A methionine sits midway along a strand of this target, a bacterial SHSP domain-containing protein, offering a flexible, greasy side chain with glutamates and a tyrosine nearby.

Target sequence: MNQFRKKHPSDRVPGGLARIMVLRGVGSMFHAGNWFPAADIYETESAIIVHMDISGIKPHSLAVMVEESRVTVSGERGYAPQGTMLCIHQLEIERGYFERSISLPKAVDVSRAVSESSNGFLQITLPLRLDPGIFTIIVR

Starting minibinder, 63 residues: QETLKELNKLLKNDKLAPIFLDAKEPEDIAKALRRFMRLLKKRGKYKEYEKMKAFYEKFKKEN

A model of the two together, with the target as the first chain:
């Protein structure tokens, strides 16, 4: 072939980064189900907590479905550019409809599940299911 | 409000709890119900799907 092939295979990409960003911005930002908000999932003594970044999510679109071993969150982050876009330099914020299902490491008590949102975060509190085990204490 | 409590009572034996944050209009609730029905059907949870579908149809007639 030619000797211009360098050890850096991206040096000669046609159209540059600006073209790549424009093509990816249109396709990836509005494709339903290809994105979801970031979430932390952790366990306390009594519950599994899901803490999700829902900034920019339309409040009326946010819904949670709790199952014993799974929680599903759905919603939509709208797109409202300020005025007419003449030239796009970078689009990185993920937008559109999302649906995220999270498998839970332990069974939860669905009837006590609660969720609330504030300051652009959603917190889902999933109390652990209590097993009515038998406590046997042998003292000698 | 009371209609959603009826749904939760119906689904309690199937170990489901839908929670609708800040949804105030019937169409917002209807959209979420349709999305959850699709998920239940896709996951093969047909019993839960049929119960939620029956509630959804009743909800639409009343709203």
């Amino acid at each position: 072939m030619n000797q211009f092939r360098k050890k850096h295979p991206s040096d000669r990409v046609p159209g540059g980064l600006a073209r790549i960003m424009v093509l990816r911005g249109v396709g990836s930002m509005f494709h339903a189900g290809n994105w979801f908000p970031a979430a932390d999932i952790y366990e306390t003594e009594s519950a599994i907590i899901v803490h999700m970044d829902i900034s920019g999510i339309k409040p009326h679109s946010l819904a949670v479905m709790v199952e014993e071993s799974r929680v599903t969150v759905s919603g939509e982050r709208g797109y409202a550019p300020q005025g007419t876009m003449l030239c796009i330099h970078q689009l990185e914020i993920e937008r559109g409809y999302f649906e995220r299902s999270i498998s839970l490491p332990k069974a939860v008590d669905v009837s006590r599940a609660v969720s609330e949102s504030s300051n652009g975060f959603l917190q889902i509190t999933l109390p652990l299911r209590l097993d009515p085990g038998i406590f046997t204490i042998i003292v000698r | 409000q009371e209609t959603l409590k009826e749904l939760n009572k119906l689904l309690k034996n199937d170990k489901l709890a839908p929670i609708f944050l800040d949804a105030k209009e019937p169409e917002d609730i209807a959209k979420a119900l349709r999305r959850f029905m699709r998920l239940l059907k896709k996951r093969g949870k047909y019993k839960e799907y049929e119960k939620m579908k029956a509630f959804y149809e009743k909800f639409k007639k009343e709203n």

That methionine is M65. The binder lays a short strand alongside it, pairing backbones with the target's V64 and V66, and covers it with its second helix. Below, residues numbered 59 or higher are the target's and the rest are the binder's. Each step mutates the working design, the best so far. All structures and binding effects are computed predictions, and none should be taken as a measurement.

What happens with A17K/L21I? Strand residue A17 pairs with V66, and loop residue L21 rests against L62, S115 and L122. Predicted affinity increases, and this becomes the working design. K17 keeps the pairing, touches V110 and hydrogen-bonds to the backbone of S111 and A113. I21 adds V64 and a backbone hydrogen bond with L62. Either could help by securing an end of the strand.

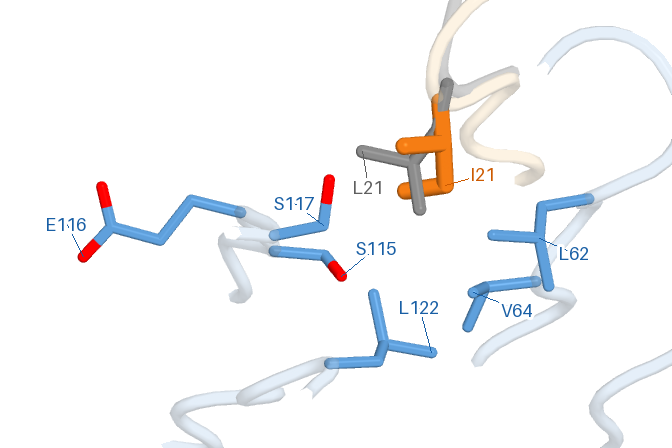
L21I near target L62, V64, S115 and L122, with the old side chain gray, the new one orange and target residues blue. Each close-up shows one of several predicted models, with close polar atoms joined by dashes; a bond that most other predictions lack is treated as absent in the text.

How does L16I/R35D/L39I fare? Loop residue L16 touches M65 and E67; on the helix, R35 hydrogen-bonds to Y97 and L39 meets T72 and E99. Predicted affinity is essentially unchanged, so the working design stays. I16 loses E67, D35 bonds to S74 instead, and I39 adds M65, trades that may roughly cancel.

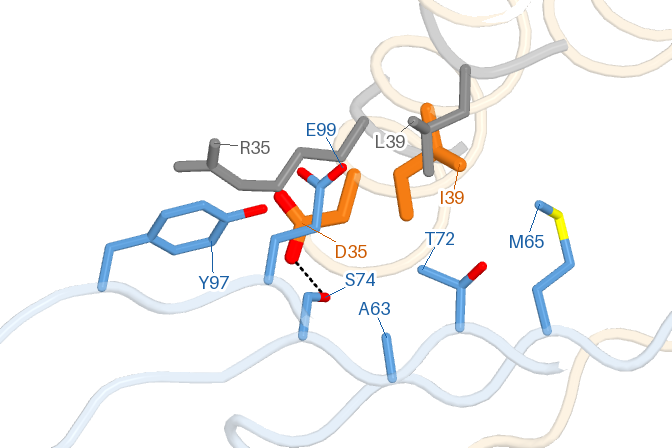
L39I and R35D near target M65, T72, S74, Y97 and E99.

What about P18F/K24E/K45L? Strand residue P18 grazes V64 and M65, while in the loops K24 touches H60 and K45 forms a salt bridge with E67. The combination is computed to be unfavorable. F18 settles on M65, but neither E24 nor L45 holds a target contact, and those losses may outweigh the new packing.

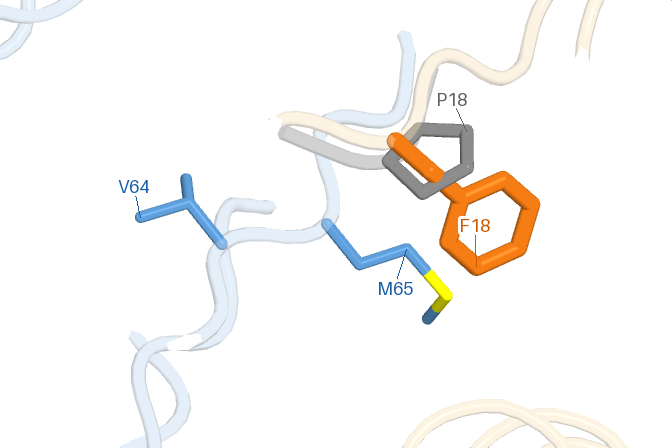
P18F beside target V64 and M65.

Does L16V/I21L/R35I change the picture? L16 lies on M65 and E67, I21 among L62, V64, S115 and L122, and R35 on Y97. Predicted affinity decreases. V16 keeps its partners, but L21 only brushes L62, losing the backbone bond, and I35 leaves Y97. Isoleucine, branched near the backbone, may suit an extended chain at 21 better than leucine.

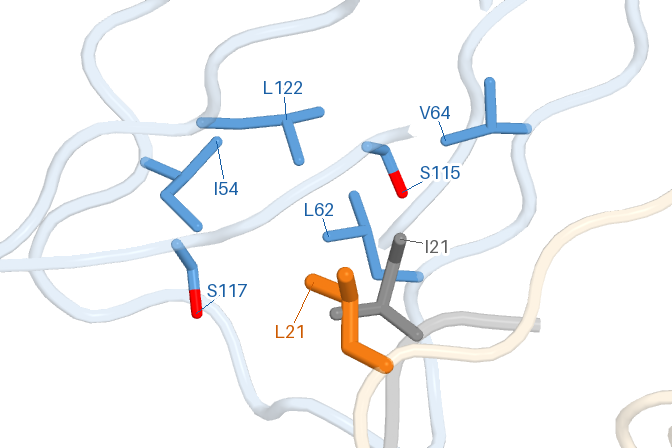
I21L near target L62, V64, S115 and L122.

Where does I19M/L39G/L40P lead? Strand residue I19 pairs with V64 and touches V114 and S115, L39 meets T72 and E99, and L40 covers M65. Predicted affinity is far lower, with no reliable binding arrangement. Adjacent glycine and proline could plausibly disrupt the helix, though the methionine may also contribute.

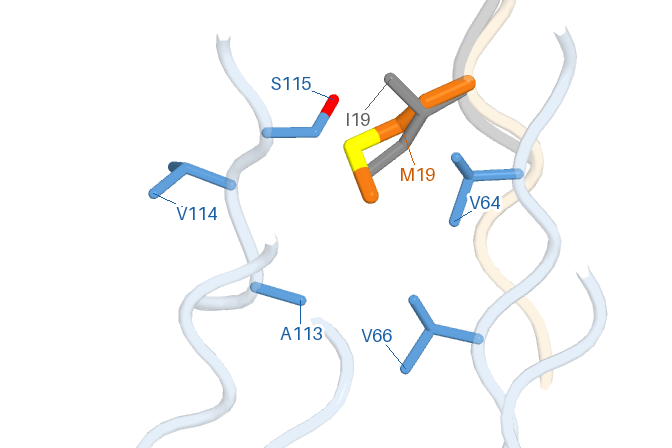
I19M near target V64, V114 and S115.

What does L16I/L39I do alone? The leucines contact M65 and E67, and T72 and E99, respectively. The calculation finds little difference, and the pair is set aside. I16 retains M65 and I39 retains T72, so both sites seem to accept either isomer. Comparison with the earlier triple suggests that R35D was roughly neutral there too.

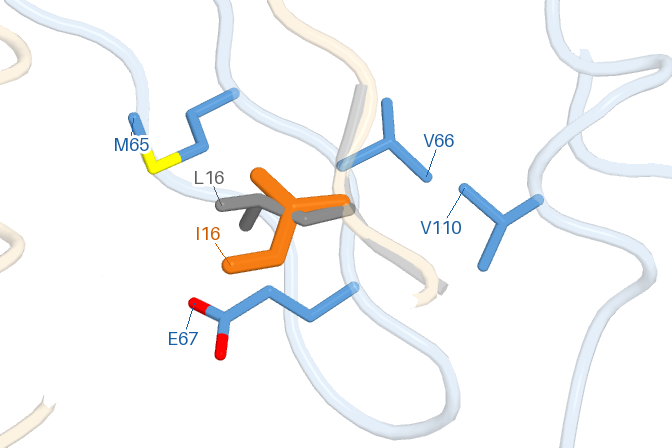
L16I near target M65 and E67.

And L16A/D28Y/R43L? L16 touches M65 and E67, and helix residue D28 touches H60. Further along, R43 bridges to E67 and hydrogen-bonds to S101, despite lying near the positive R70. The set is strongly disfavored by the calculation, which cannot place the binder confidently. Leucine cannot supply arginine's polar bonds and alanine offers less packing, but the causes are not separable.

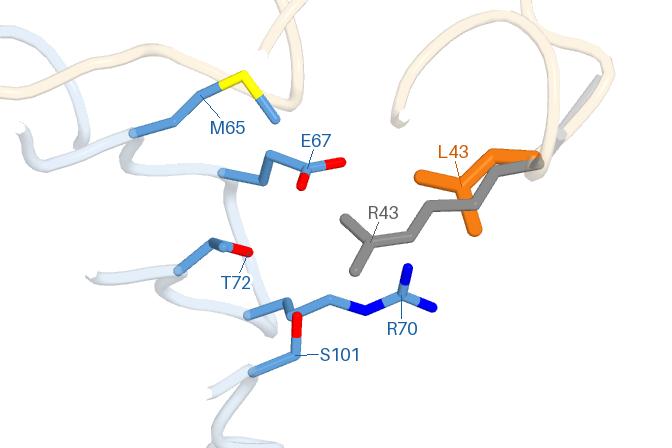
R43L near target E67, R70 and S101, with the variant laid onto the earlier design's pose.

What comes of K15L/F36Y? Loop residue K15 forms a salt bridge with E68, and helix residue F36 lies across A63, V64 and M65. This is expected to reduce affinity sharply, and no dependable complex emerges. Losing the charge pair could be costly, as could pushing a hydroxyl into a nonpolar patch.

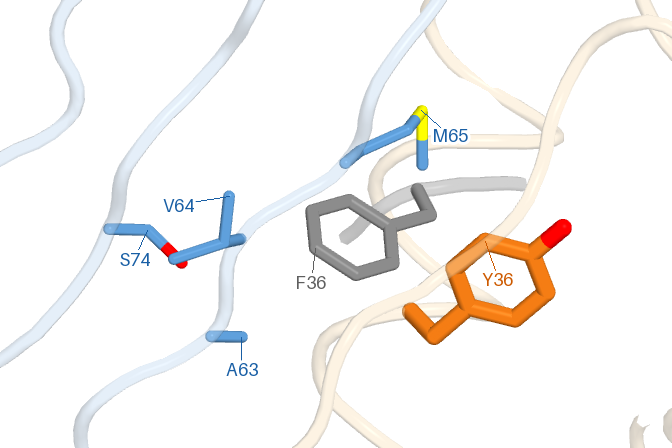
F36Y near target A63, V64 and M65.

How about L16I/A32P/L39I? The leucines have their earlier contacts, and helix residue A32 only skims A63. Predicted affinity is higher, and all three are carried forward. I16 touches M65, I39 touches E99, and P32 now sits against A63. Since the isoleucines alone were neutral, proline appears responsible, perhaps because its ring fills space beside the small alanine.

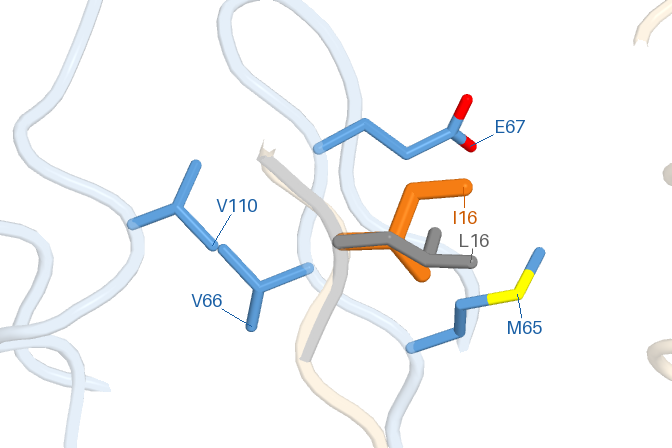
L16I near target M65, V66 and E67.

What is the effect of I19K/R35E/F36M? I19 lies against V114 and S115, R35 against Y97, and F36 over A63 through M65. Predicted affinity falls steeply, and the binding mode is uncertain. A charge in the nonpolar seat at 19 and the missing ring at 36 are both plausible causes.

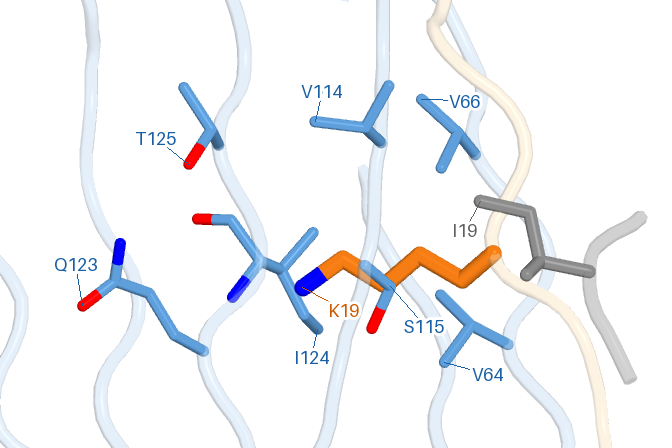
I19K near target V64, V66, V114 and S115, with the variant overlaid on the earlier design's pose.

What about K17R/I19F? Both positions pair with the target strand, with K17 also bonding to the S111 and A113 backbone and I19 touching V114 and S115. Predicted affinity holds about level, and neither is adopted. R17 preserves the hydrogen bonds, while F19 meets V64, V66, A113 and S115. There seems to be room for another long cation and a larger hydrophobe.

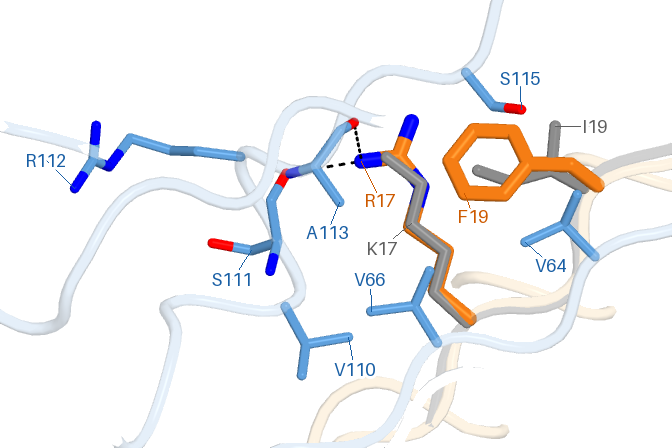
I19F and K17R near target V64, V66, S111, A113 and S115.

How does I19L/R35P/L40N turn out? The original residues touch V114 and S115, Y97, and M65, respectively. The change is computed to be highly unfavorable, leaving no trustworthy placement. Proline may distort the helix here, and asparagine is a poor cover for methionine. The conservative I19L cannot be judged in this company.

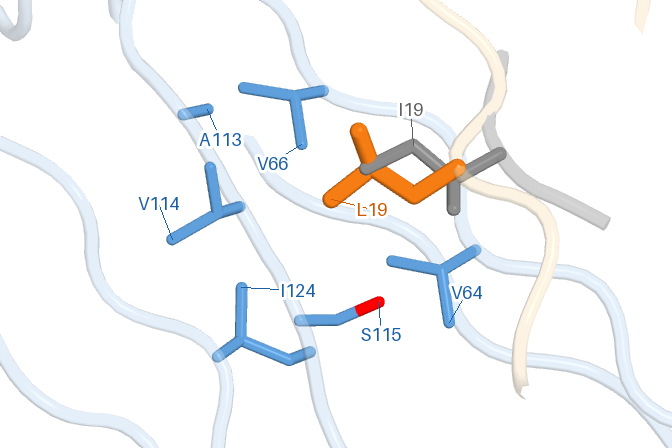
I19L near target V64, V114 and S115.

What follows from L4A/K17Y/K24D? L4, on the first helix, has no lasting target contact; K17 bonds to the S111 and A113 backbone, and K24 touches H60. Predicted affinity is much lower. Y17 keeps the strand pairing and touches V110, S111 and A113, but loses the side-chain hydrogen bonds, while D24 gains one to H60. The loss at 17 may matter, as might an effect of A4 on folding.

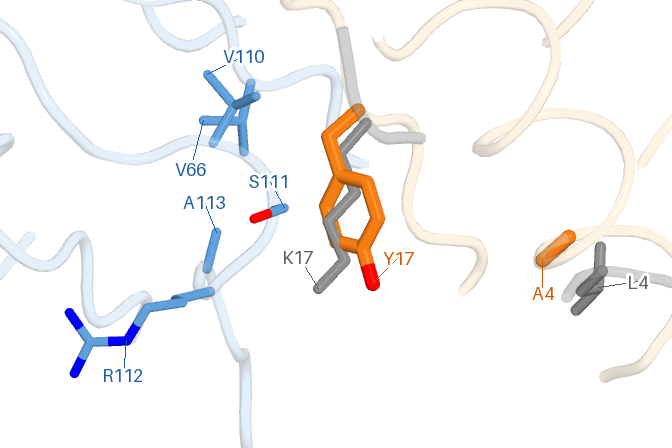
K17Y and L4A, with target V110, S111 and A113.

And P18F/R35D/K58E? P18 hardly reaches V64 and M65, R35 leans on Y97, and K58, on the third helix, is clear of the target. The calculation favors this set, which joins the working design. F18 covers M65, D35 touches and hydrogen-bonds to Y97, and E58 stays out of contact. The ring may help now that K24 and K45 are retained, though no variant isolates it.

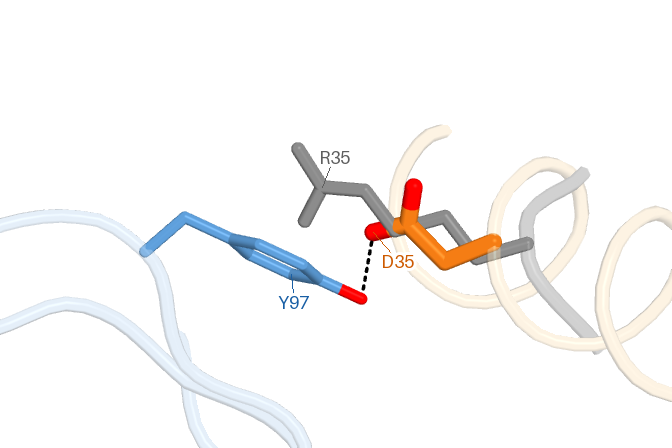
R35D beside target Y97.

What does L4T/N13K/K31T bring? L4 and N13, on the first helix, make no stable target contact, and K31 on the second grazes Y97. The trio is expected to enhance affinity and is kept. T31 only brushes H60, and T4 and K13 remain uninvolved, so their own contacts do not explain the gain. Elsewhere, R38 comes to rest on Y97 and K42 bridges to E99, suggesting an indirect effect.

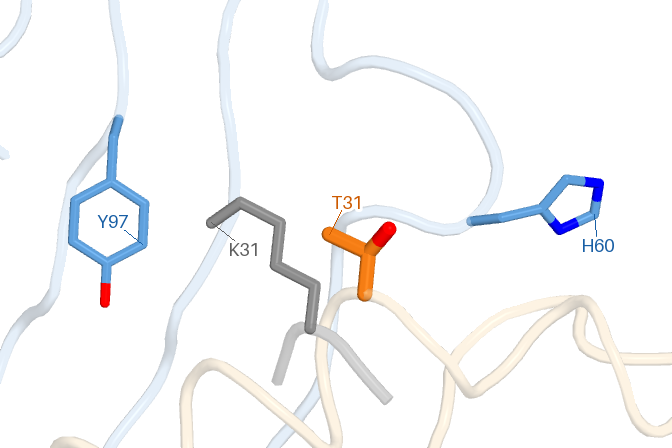
K31T near target H60 and Y97.

How does F18Q/D28T/K45F compare? F18 covers M65, D28 touches H60, and K45 bridges to E67 near R70. Predicted affinity decreases greatly, with no convincing bound arrangement. Less nonpolar cover for M65 and the loss of the salt bridge may both contribute; the earlier set that removed K45 also fared worse.

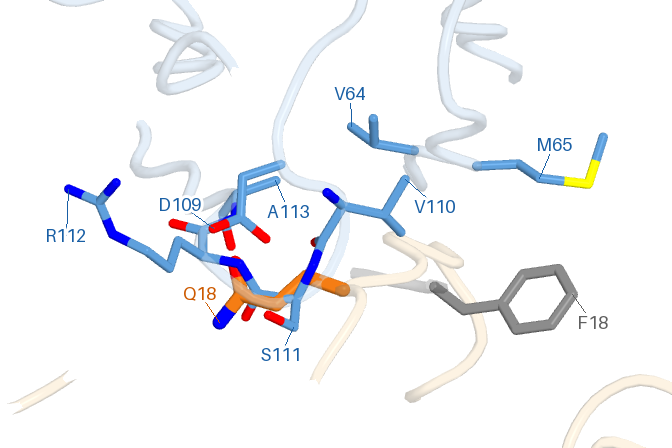
F18Q near target V64 and M65, with the variant superimposed on the earlier design's pose.

What happens with F18W/D28E/T31R? F18 lies on M65, D28 meets H60, and T31 has only slight contact with H60. The calculation strongly disfavors them. Yet W18 and E28 keep their partners, and R31 touches Y97 and bridges to E76. Meanwhile R38 loses Y97, F36 loses V64, and D35 sits near the like-charged E99, so the larger side chains may unsettle their neighbors.

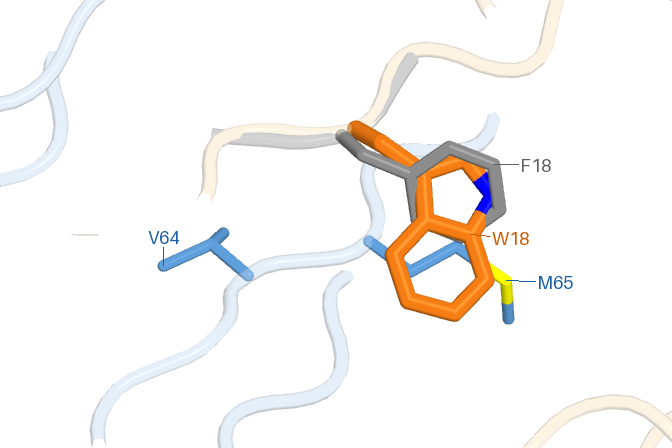
F18W beside target V64 and M65.

Where does D22S/R38E/L40R leave the design? Loop residue D22 bonds through its backbone to H60, helix residue R38 engages Y97 and bridges to E99, and L40 covers M65. Predicted affinity drops a long way. S22 touches P59 instead, E38 disengages, and K42 also loses E99. R40 keeps M65 and bridges to E67, but that apparently cannot compensate. Placing an acid near E99 is one likely cost.

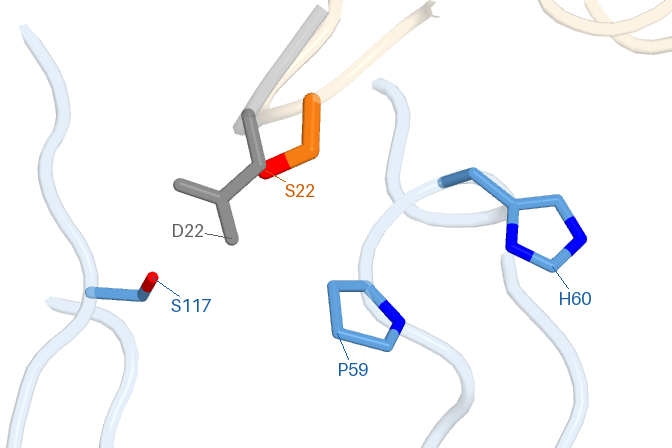
D22S near target P59 and H60.

The best design is the one reached with L4T/N13K/K31T, which also carries L16I, A17K, P18F, L21I, A32P, R35D, L39I and K58E. Its interface is confidently modelled, and its predicted affinity is far higher than at the start.

Final sequence: QETTKELNKLLKKDKIKFIFIDAKEPEDIATPLRDFMRILKKRGKYKEYEKMKAFYEEFKKEN

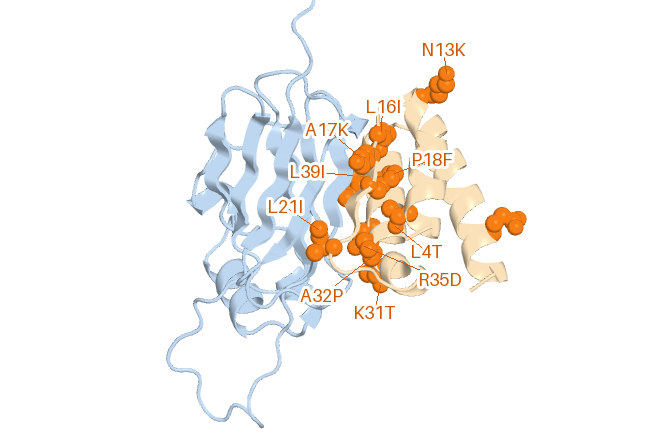
The final complex, with the target pale blue, the binder pale orange and side chains that differ from the start as orange spheres.

The predictions favor a binder that pairs its backbone with the target's V66, V64 and L62 through positions 17, 19 and 21. They favor lysine or arginine at 17 to reach the S111 and A113 backbone, a hydrophobe such as isoleucine or phenylalanine at 19, and isoleucine at 21. Around M65, the preferred cover is nonpolar: leucine or isoleucine at 16, phenylalanine at 18 and 36, and leucine at 40, with proline at 32 against A63.

At the rim, the favored designs put positive side chains against the target's acids: K15 with E68, R43 and K45 with E67, and R38 and K42 with E99. Aspartate or arginine can serve at 35, beside Y97. The predictions argue against stripping those rim charges, making the M65 cover polar, enlarging side chains around 18, 28 and 31 together, or putting proline or glycine in the helix at 35, 39 or 40. Because those mutations came in groups, each warning is an inference.